# Design review: an antibody Fv against a phage helix-turn-helix protein

The starting design is an antibody Fv that sits across the loops and a helix of its target, a helix-turn-helix DNA binding domain protein from an unclassified Caudoviricetes phage. All structures and effects on binding described here are computed predictions, not measurements.

Target sequence: MNDEVRVPVAPYCDYCNREAFYRVKLTSDCDSWANLCGLHYRTIKNAQWRPFKRIIVLNEDGTDKIRMDPDYDL

Starting design: VH: QVQLQQPGAELVKPGASVKLSCKASGYTSDNYLMNWVKQRPGQGLEWIGNVFPAAGETNYNEKFKNKATLTVDTSSSTAYMQLSSLTSDDSAFYYCVRYEPPFKWYWGQGTLVTVSA VL: EIVMTQAAPSVPVTPGESVSISCRSSKSLSRYKDDIRLNWFLQRPGQSPQLLIYRASNRYSGVPDRFSGSGSETAFTLRTSRVEAEDVGVYYCMQNFQSPYTFGSGTKLELK

Backbone model:
Amino acid sequence: MNDEVRVPVAPYCDYCNREAFYRVKLTSDCDSWANLCGLHYRTIKNAQWRPFKRIIVLNEDGTDKIRMDPDYDL
Amino acid sequence: QVQLQQPGAELVKPGASVKLSCKASGYTSDNYLMNWVKQRPGQGLEWIGNVFPAAGETNYNEKFKNKATLTVDTSSSTAYMQLSSLTSDDSAFYYCVRYEPPFKWYWGQGTLVTVSA
Amino acid sequence: EIVMTQAAPSVPVTPGESVSISCRSSKSLSRYKDDIRLNWFLQRPGQSPQLLIYRASNRYSGVPDRFSGSGSETAFTLRTSRVEAEDVGVYYCMQNFQSPYTFGSGTKLELK
């Protein structure tokens, strides 16, 4: 479905310089997806109630890179 | 649309401090970064820093970290920048600049700070 | 810190001409090809800056379609076709890729 997006490199969070783990539609604009780190995903009002996708970073061989969101428990 | 209200001018003495305000009106959200930008008359733009109210985070340009203190009062939708130990080098326009990711930038009209004995 | 360079301090134009304004960055402004953190602002005389272009090539709502942006990595161009009197002012590029955010020195567009 729309749960994941696969990219060759992690973009930066739109609010800081940490790697993004989530893409979230913060506005109703059709082209308006923000990249969020775990901290900002969990602290921005209503981000978790909006359409979102997990950002999966790919290794050179096309497999999923294992990444740990350091803010998972927030 | 969001509108940002800043006082037009502040006249202050060397060595003093000034606290500049930036009040947001219209439909707003807490999903923003409030940036501050300095512009000497007839010159370019310098980024001072920003504040993210929802996380209580601040980020400062190293050049200004001992000059500026950024805060926000979310209950009044007002951002503040305090400038300390004022000198003539601090005389400039100061803009609040609201960034709503992923692309919206809104500018206040600026406050002209004049540091004069 | 990322240095933003606008080589031309001013560009004289005649109404109706097309003009391009260049901006270079000392580092790439994206980690992901479609997330280019380069913005263009116009500061008209006596006014605060206003957004024209975001993410290098996207016109902000309400900006006339004669304005366009292009570029990638470290080289960026703002173009305006059929220049009008309201286009007079100083054009700044700005990166929000890495703190501290930085502006180019500005390019003044002047009618001749």

HC and LC mark the binder's heavy and light chains, and numbering runs sequentially along each chain.

The heavy chain gathers around target Tyr15. HC Leu33, Phe52 and Pro101 rest against it, and the backbone of HC Asn31 hydrogen-bonds to it. HC Phe52 also meets target His40 and Ile44, HC Glu57 pairs with target Arg18 and His40, and HC Pro102 lies on target Trp33.

The light chain covers the target's N-terminal loop. LC Arg31 and Arg37 form salt bridges with target Glu19 and Asp14, respectively, and both join LC Phe97 against target Tyr12. LC Asp35 sits near the like charge of target Asp14.

## Round 1: HC position 104

Asparagine in place of HC Lys104, in CDR-H3, underperforms the starting design in silico. The lysine only grazes target Asp29, and the asparagine keeps no consistent contact. Losing a positive charge near an acidic loop may be the cost, though so faint a contact is thin evidence.

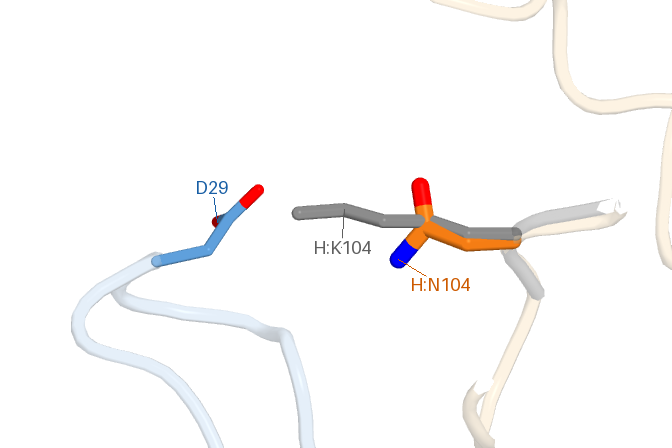
Asparagine (orange) in place of HC Lys104 (gray), with target Asp29 (blue). In every panel, a dashed line is a polar contact in that particular model; a bond that most other predictions lack is treated as absent in the text.

## Round 2: LC position 37

With isoleucine in place of LC Arg37, in CDR-L1, the design underperforms in silico. The arginine lies against target Tyr12 and Asp14, forms a salt bridge with the latter, and hydrogen-bonds to the backbone of target Tyr12 and Cys13. The isoleucine cannot be placed reliably, but a hydrocarbon side chain could supply none of those polar bonds.

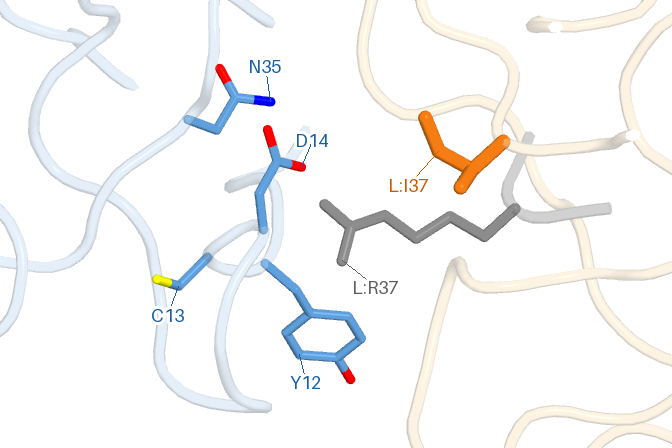
Isoleucine in place of LC Arg37, with target Tyr12, Cys13, Asp14 and Asn35.

## Round 3: HC position 33

Tyrosine in place of HC Leu33, in CDR-H1, underperforms the starting design by a wide margin in silico. Leucine sits against target Tyr15, while the new ring's position is uncertain. The space beside target Tyr15 may be too tight for a larger, more rigid side chain.

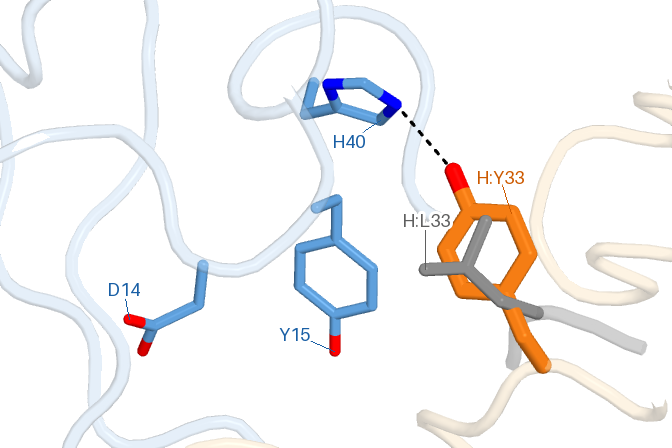
Tyrosine in place of HC Leu33, with target Asp14, Tyr15 and His40.

## Round 4: LC position 37

This round puts threonine in place of LC Arg37, and it underperforms in silico. No dependable placement emerges for the threonine. It can form hydrogen bonds, but it is neutral and probably too short to reach the target backbone and Asp14 as arginine does.

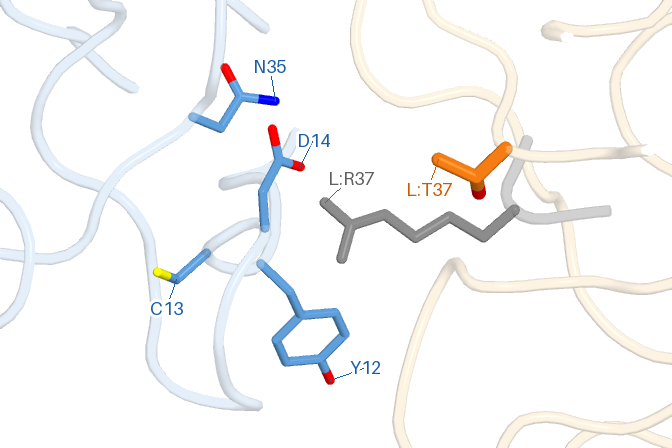
Threonine in place of LC Arg37, with target Tyr12, Cys13, Asp14 and Asn35.

## Round 5: LC position 37

Methionine in place of LC Arg37 also underperforms in silico, leaving the starting design as the running best. Its contacts are uncertain. Methionine offers much of arginine's length without the charged, hydrogen-bonding tip, so the three replacements together suggest that the guanidinium group is what suits the loop around target Asp14.

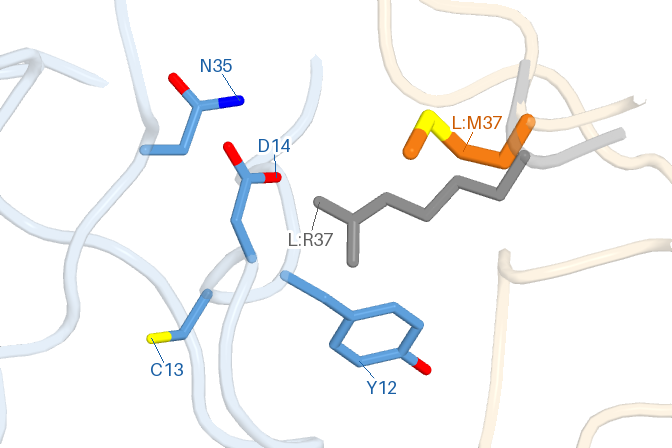
Methionine in place of LC Arg37, with target Tyr12, Cys13, Asp14 and Asn35.

## Round 6: HC position 52

Tyrosine in place of HC Phe52, in CDR-H2, outperforms the starting design in silico and becomes the running best. The ring stays against target Tyr15 and His40 while its other packing contact shifts from target Ile44 to Thr43. It also gains hydrogen bonds to target Thr43 and the backbone of target Ile44.

The added hydroxyl probably explains the gain, finding polar partners while the ring keeps its seat. Elsewhere, LC Tyr32 loses its packing with target Val7 and Pro8, as does LC Arg37 with target Tyr12.

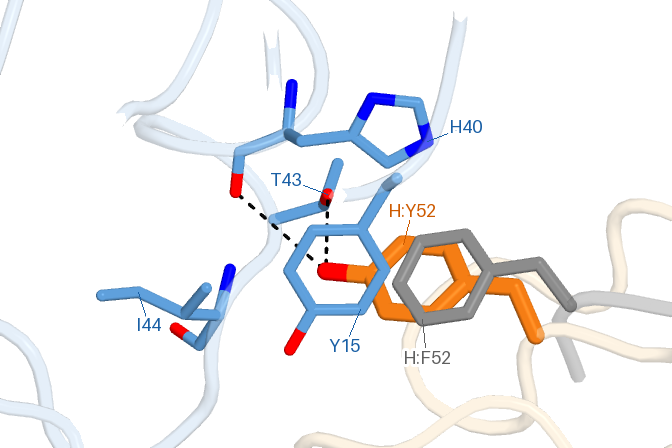
Tyrosine in place of HC Phe52, with target Tyr15, His40, Thr43 and Ile44.

## Round 7: HC position 52 and LC position 101

Asparagine in place of HC Tyr52, together with isoleucine in place of LC Tyr101 in CDR-L3, underperforms the running best in silico. The asparagine retains only the contact with target Tyr15, and HC Asn31 loses its backbone hydrogen bond to that residue. LC Tyr101 brushes target Tyr15, whereas isoleucine has no lasting contact. The losses at HC position 52 look the likelier cause, but the two mutations are not separated.

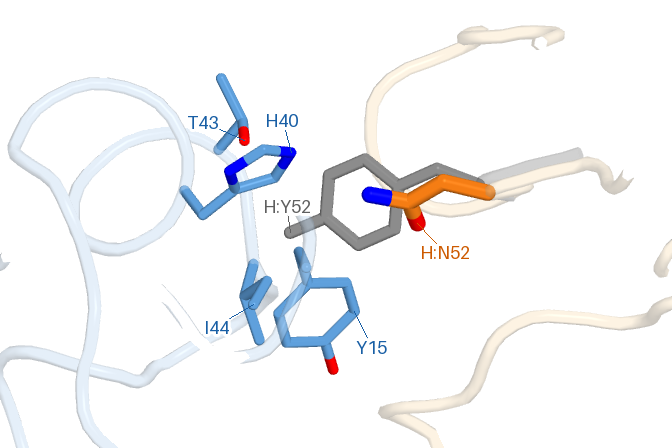
Asparagine in place of HC Tyr52, with target Tyr15, His40, Thr43 and Ile44.

## Round 8: HC position 52

On its own, histidine in place of HC Tyr52 underperforms in silico. The smaller ring still meets target Tyr15 and His40 but makes neither hydrogen bond, presumably for lack of reach. HC Asn31 also loses a hydrogen bond to the backbone of target Lys45. New contacts elsewhere, with target Leu26 and Val7, apparently do not compensate.

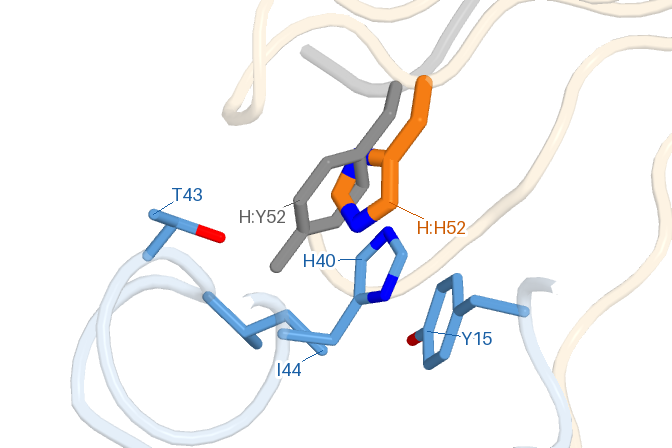
Histidine in place of HC Tyr52, with target Tyr15, His40, Thr43 and Ile44.

## Round 9: HC positions 52 and 104

The pairing of phenylalanine in place of HC Tyr52 with serine in place of HC Lys104 underperforms in silico. Phenylalanine resumes its original packing without tyrosine's hydrogen bonds, and HC Asn31 again loses its bond to target Lys45. Neither residue at HC position 104 holds a contact here. The result fits a role for the hydroxyl, although round 1 suggests that removing the lysine could contribute.

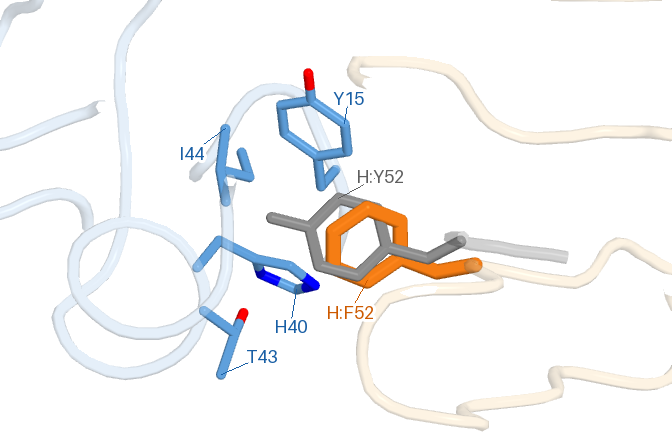
Phenylalanine in place of HC Tyr52, with target Tyr15, His40, Thr43 and Ile44.

## Round 10: HC position 54 and LC position 99

Proline in place of HC Ala54, in CDR-H2, and glycine in place of LC Ser99, in CDR-L3, together outperform the running best in silico. Both are carried forward. Where alanine only skims target Thr43, proline rests against target Lys45, and HC Asn31 gains packing there too. Serine and glycine alike make marginal contact with target Asn17.

A proline ring can suit the hydrocarbon stem of a lysine and may stiffen the loop. That is a plausible source of the gain, but this round cannot assign credit to either mutation.

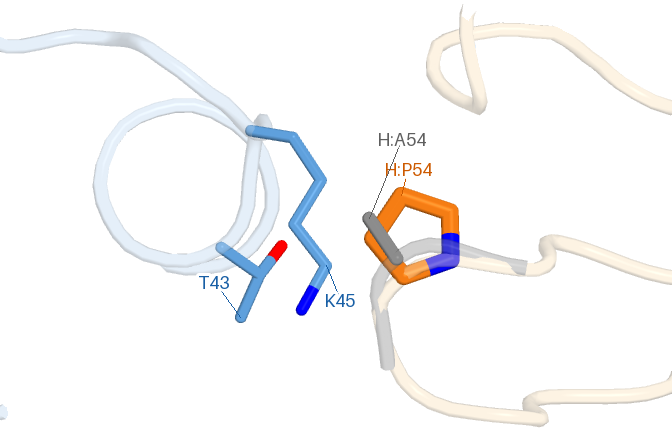
Proline in place of HC Ala54, with target Thr43 and Lys45.

## Round 11: HC position 52 and LC position 35

With glutamine in place of HC Tyr52 and serine in place of LC Asp35, in CDR-L1, the design underperforms heavily in silico. Neither new residue can be located with confidence. Serine removes a negative charge near target Asp14, which might be expected to help, while glutamine gives up the ring against target Tyr15 and His40. Losing that ring may dominate, and the serine's own effect remains unknown.

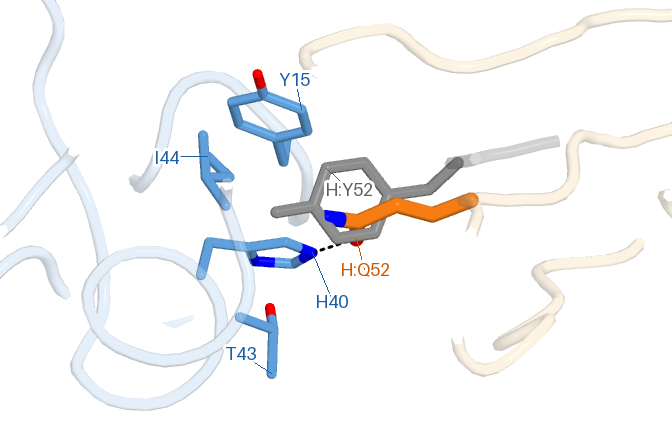
Glutamine in place of HC Tyr52, with target Tyr15, His40, Thr43 and Ile44.

## Round 12: HC position 99

Lysine in place of HC Tyr99, in CDR-H3, greatly underperforms the running best in silico. Both side chains scarcely reach target Asp14, and the lysine forms no salt bridge with it. The contacts do not explain the drop. The tyrosine may support the loop's shape from within the antibody.

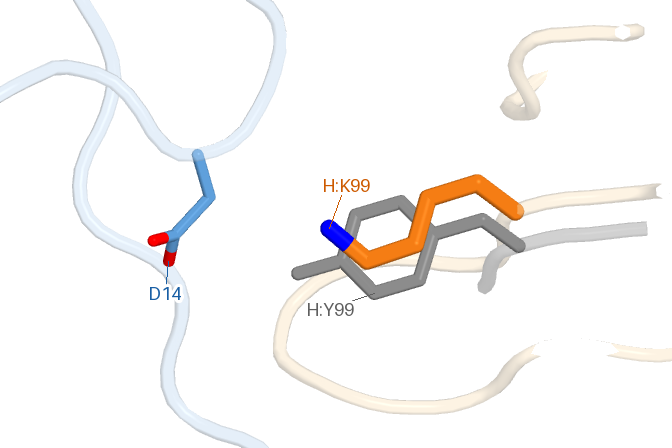
Lysine in place of HC Tyr99, with target Asp14.

## Round 13: HC position 55

Isoleucine in place of HC Ala55, in CDR-H2, outperforms in silico and joins the running best. Alanine's glancing contact with target Thr43 becomes real packing. The larger, branched side chain probably fills space beside the helix, where threonine's methyl group offers a small nonpolar surface.

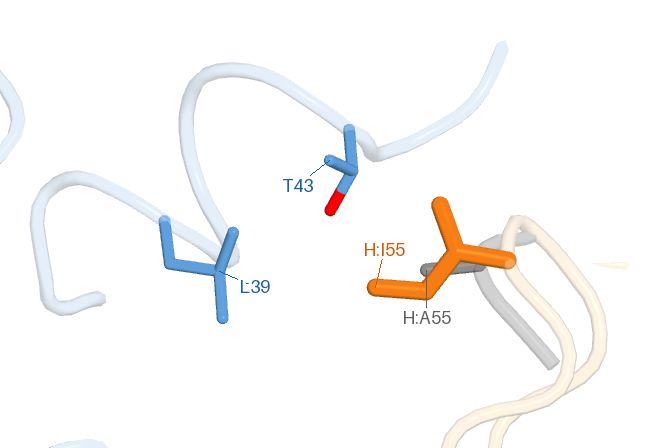
Isoleucine in place of HC Ala55, with target Leu39 and Thr43.

## Round 14: HC position 54

A design with asparagine in place of HC Pro54 underperforms in silico. It trades packing against target Lys45 for a hydrogen bond to the backbone of target Thr43. HC Asn31 also loses its packing with target Lys45, and HC Pro101 with target Leu26.

Other contacts appear, including HC Ile55 with target Leu39 and HC Pro102 with target Ala34, without making up the difference. Since LC Gly99 is unchanged, this supports a contribution from the proline itself, through packing or loop shape.

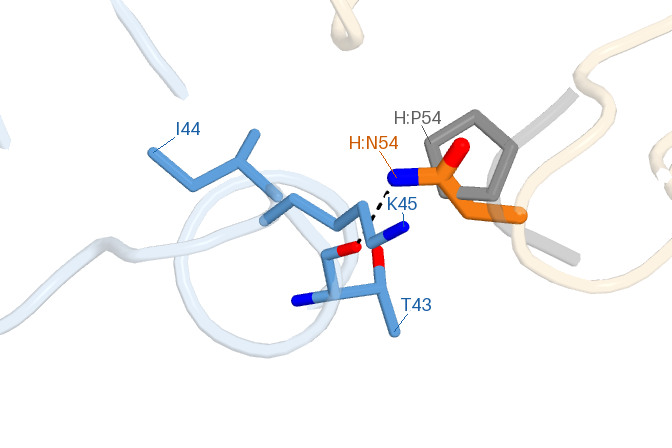
Asparagine in place of HC Pro54, with target Thr43, Ile44 and Lys45.

## Round 15: HC position 52 and LC position 31

Proline in place of HC Tyr52, combined with lysine in place of LC Arg31 in CDR-L1, underperforms by a large margin in silico. Of the tyrosine's contacts, only a faint touch on target Tyr15 survives. The lysine preserves arginine's packing with target Val9 and Tyr12 and its bond to the backbone of target Ala10, but loses the salt bridge to target Glu19.

Among other shifts, HC Glu57 loses its hydrogen bond to target His40, while LC Asp35 gains one to target Asn35. Both mutations remove contacts, so neither can take all the blame.

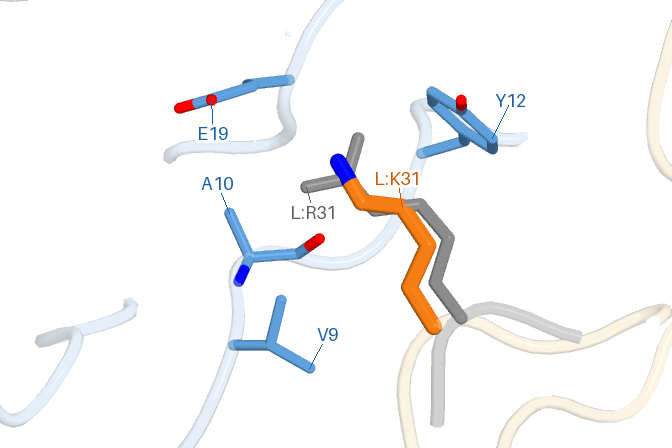
Lysine in place of LC Arg31, with target Val9, Ala10, Tyr12 and Glu19.

## Round 16: HC position 103

Tyrosine in place of HC Phe103, in CDR-H3, roughly matches the running best in silico and is not kept. Phenylalanine lies at the fringe of target Asp29, Asp31 and Ser32, and tyrosine just brushes the first of these. Unlike in round 6, the added hydroxyl finds no hydrogen-bond partner on the target, which may be why little changes.

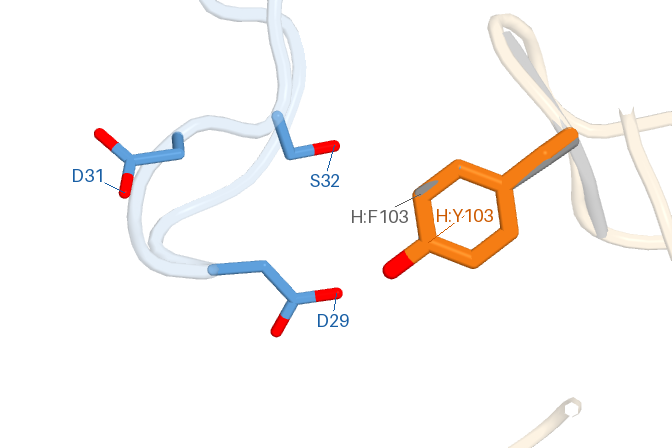
Tyrosine in place of HC Phe103, with target Asp29, Asp31 and Ser32.

## Round 17: HC position 102

Serine in place of HC Pro102, in CDR-H3, underperforms severely in silico. Proline nestles against target Ser32 and Trp33, and serine replaces that packing with a hydrogen bond to target Ser32. HC Tyr99 gains a bond to the backbone of target Asp14, while HC Tyr52 loses its bond to that of target Ile44. The new polar contacts seem a poor exchange for proline's nonpolar surface and rigidity.

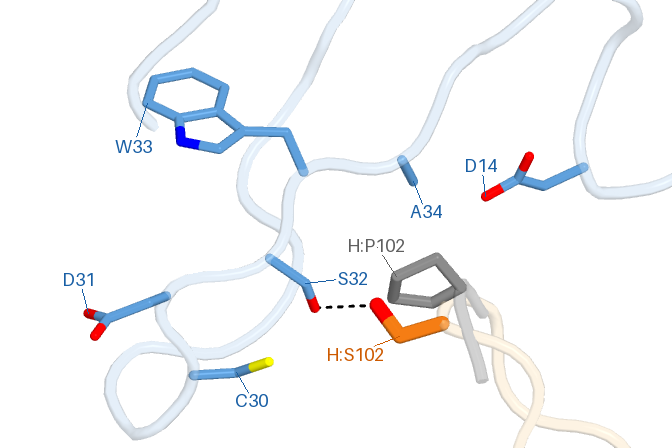
Serine in place of HC Pro102, with target residues including Asp14, Ser32, Trp33 and Ala34.

## The final design

The overall best is the design from round 13, which far outperforms the start in silico and has a confidently predicted interface. It carries tyrosine in place of HC Phe52, proline in place of HC Ala54, isoleucine in place of HC Ala55 and glycine in place of LC Ser99.

Final design: VH: QVQLQQPGAELVKPGASVKLSCKASGYTSDNYLMNWVKQRPGQGLEWIGNVYPPIGETNYNEKFKNKATLTVDTSSSTAYMQLSSLTSDDSAFYYCVRYEPPFKWYWGQGTLVTVSA VL: EIVMTQAAPSVPVTPGESVSISCRSSKSLSRYKDDIRLNWFLQRPGQSPQLLIYRASNRYSGVPDRFSGSGSETAFTLRTSRVEAEDVGVYYCMQNFQGPYTFGSGTKLELK

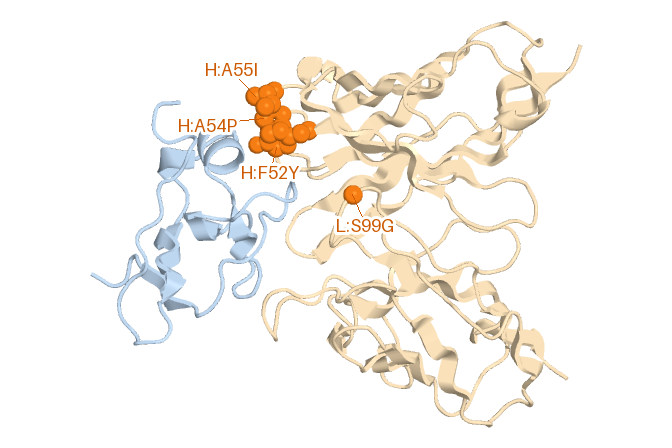
The whole final complex, with the target in pale blue, the binder in pale orange and the side chains that differ from the start as orange spheres.

## What this target wants from a binder

The predictions favor a CDR-H2 fitted closely to target Tyr15 and the stretch from target His40 to Lys45. Tyrosine is the best residue tried at HC position 52, combining aromatic packing with hydrogen bonds to target Thr43 and Ile44. Beside it, nonpolar side chains are preferred: HC Pro54 against target Lys45 and HC Ile55 against target Thr43.

They also favor keeping HC Leu33 against target Tyr15, HC Pro102 against target Ser32 and Trp33, and LC Arg37 with its charge and hydrogen bonds at target Tyr12 to Asp14. HC Tyr99 and Lys104 are worth retaining despite their sparse contacts. LC Arg31 supplies a salt bridge to target Glu19, but its individual value is untested, as is that of LC Gly99 or of removing the charge on LC Asp35.

The predictions argue against smaller or nonaromatic residues at HC position 52, a bulky ring at HC position 33, neutral replacements for LC Arg37, and trading the packing of HC Pro54 or Pro102 for a small polar side chain, even one that gains a hydrogen bond.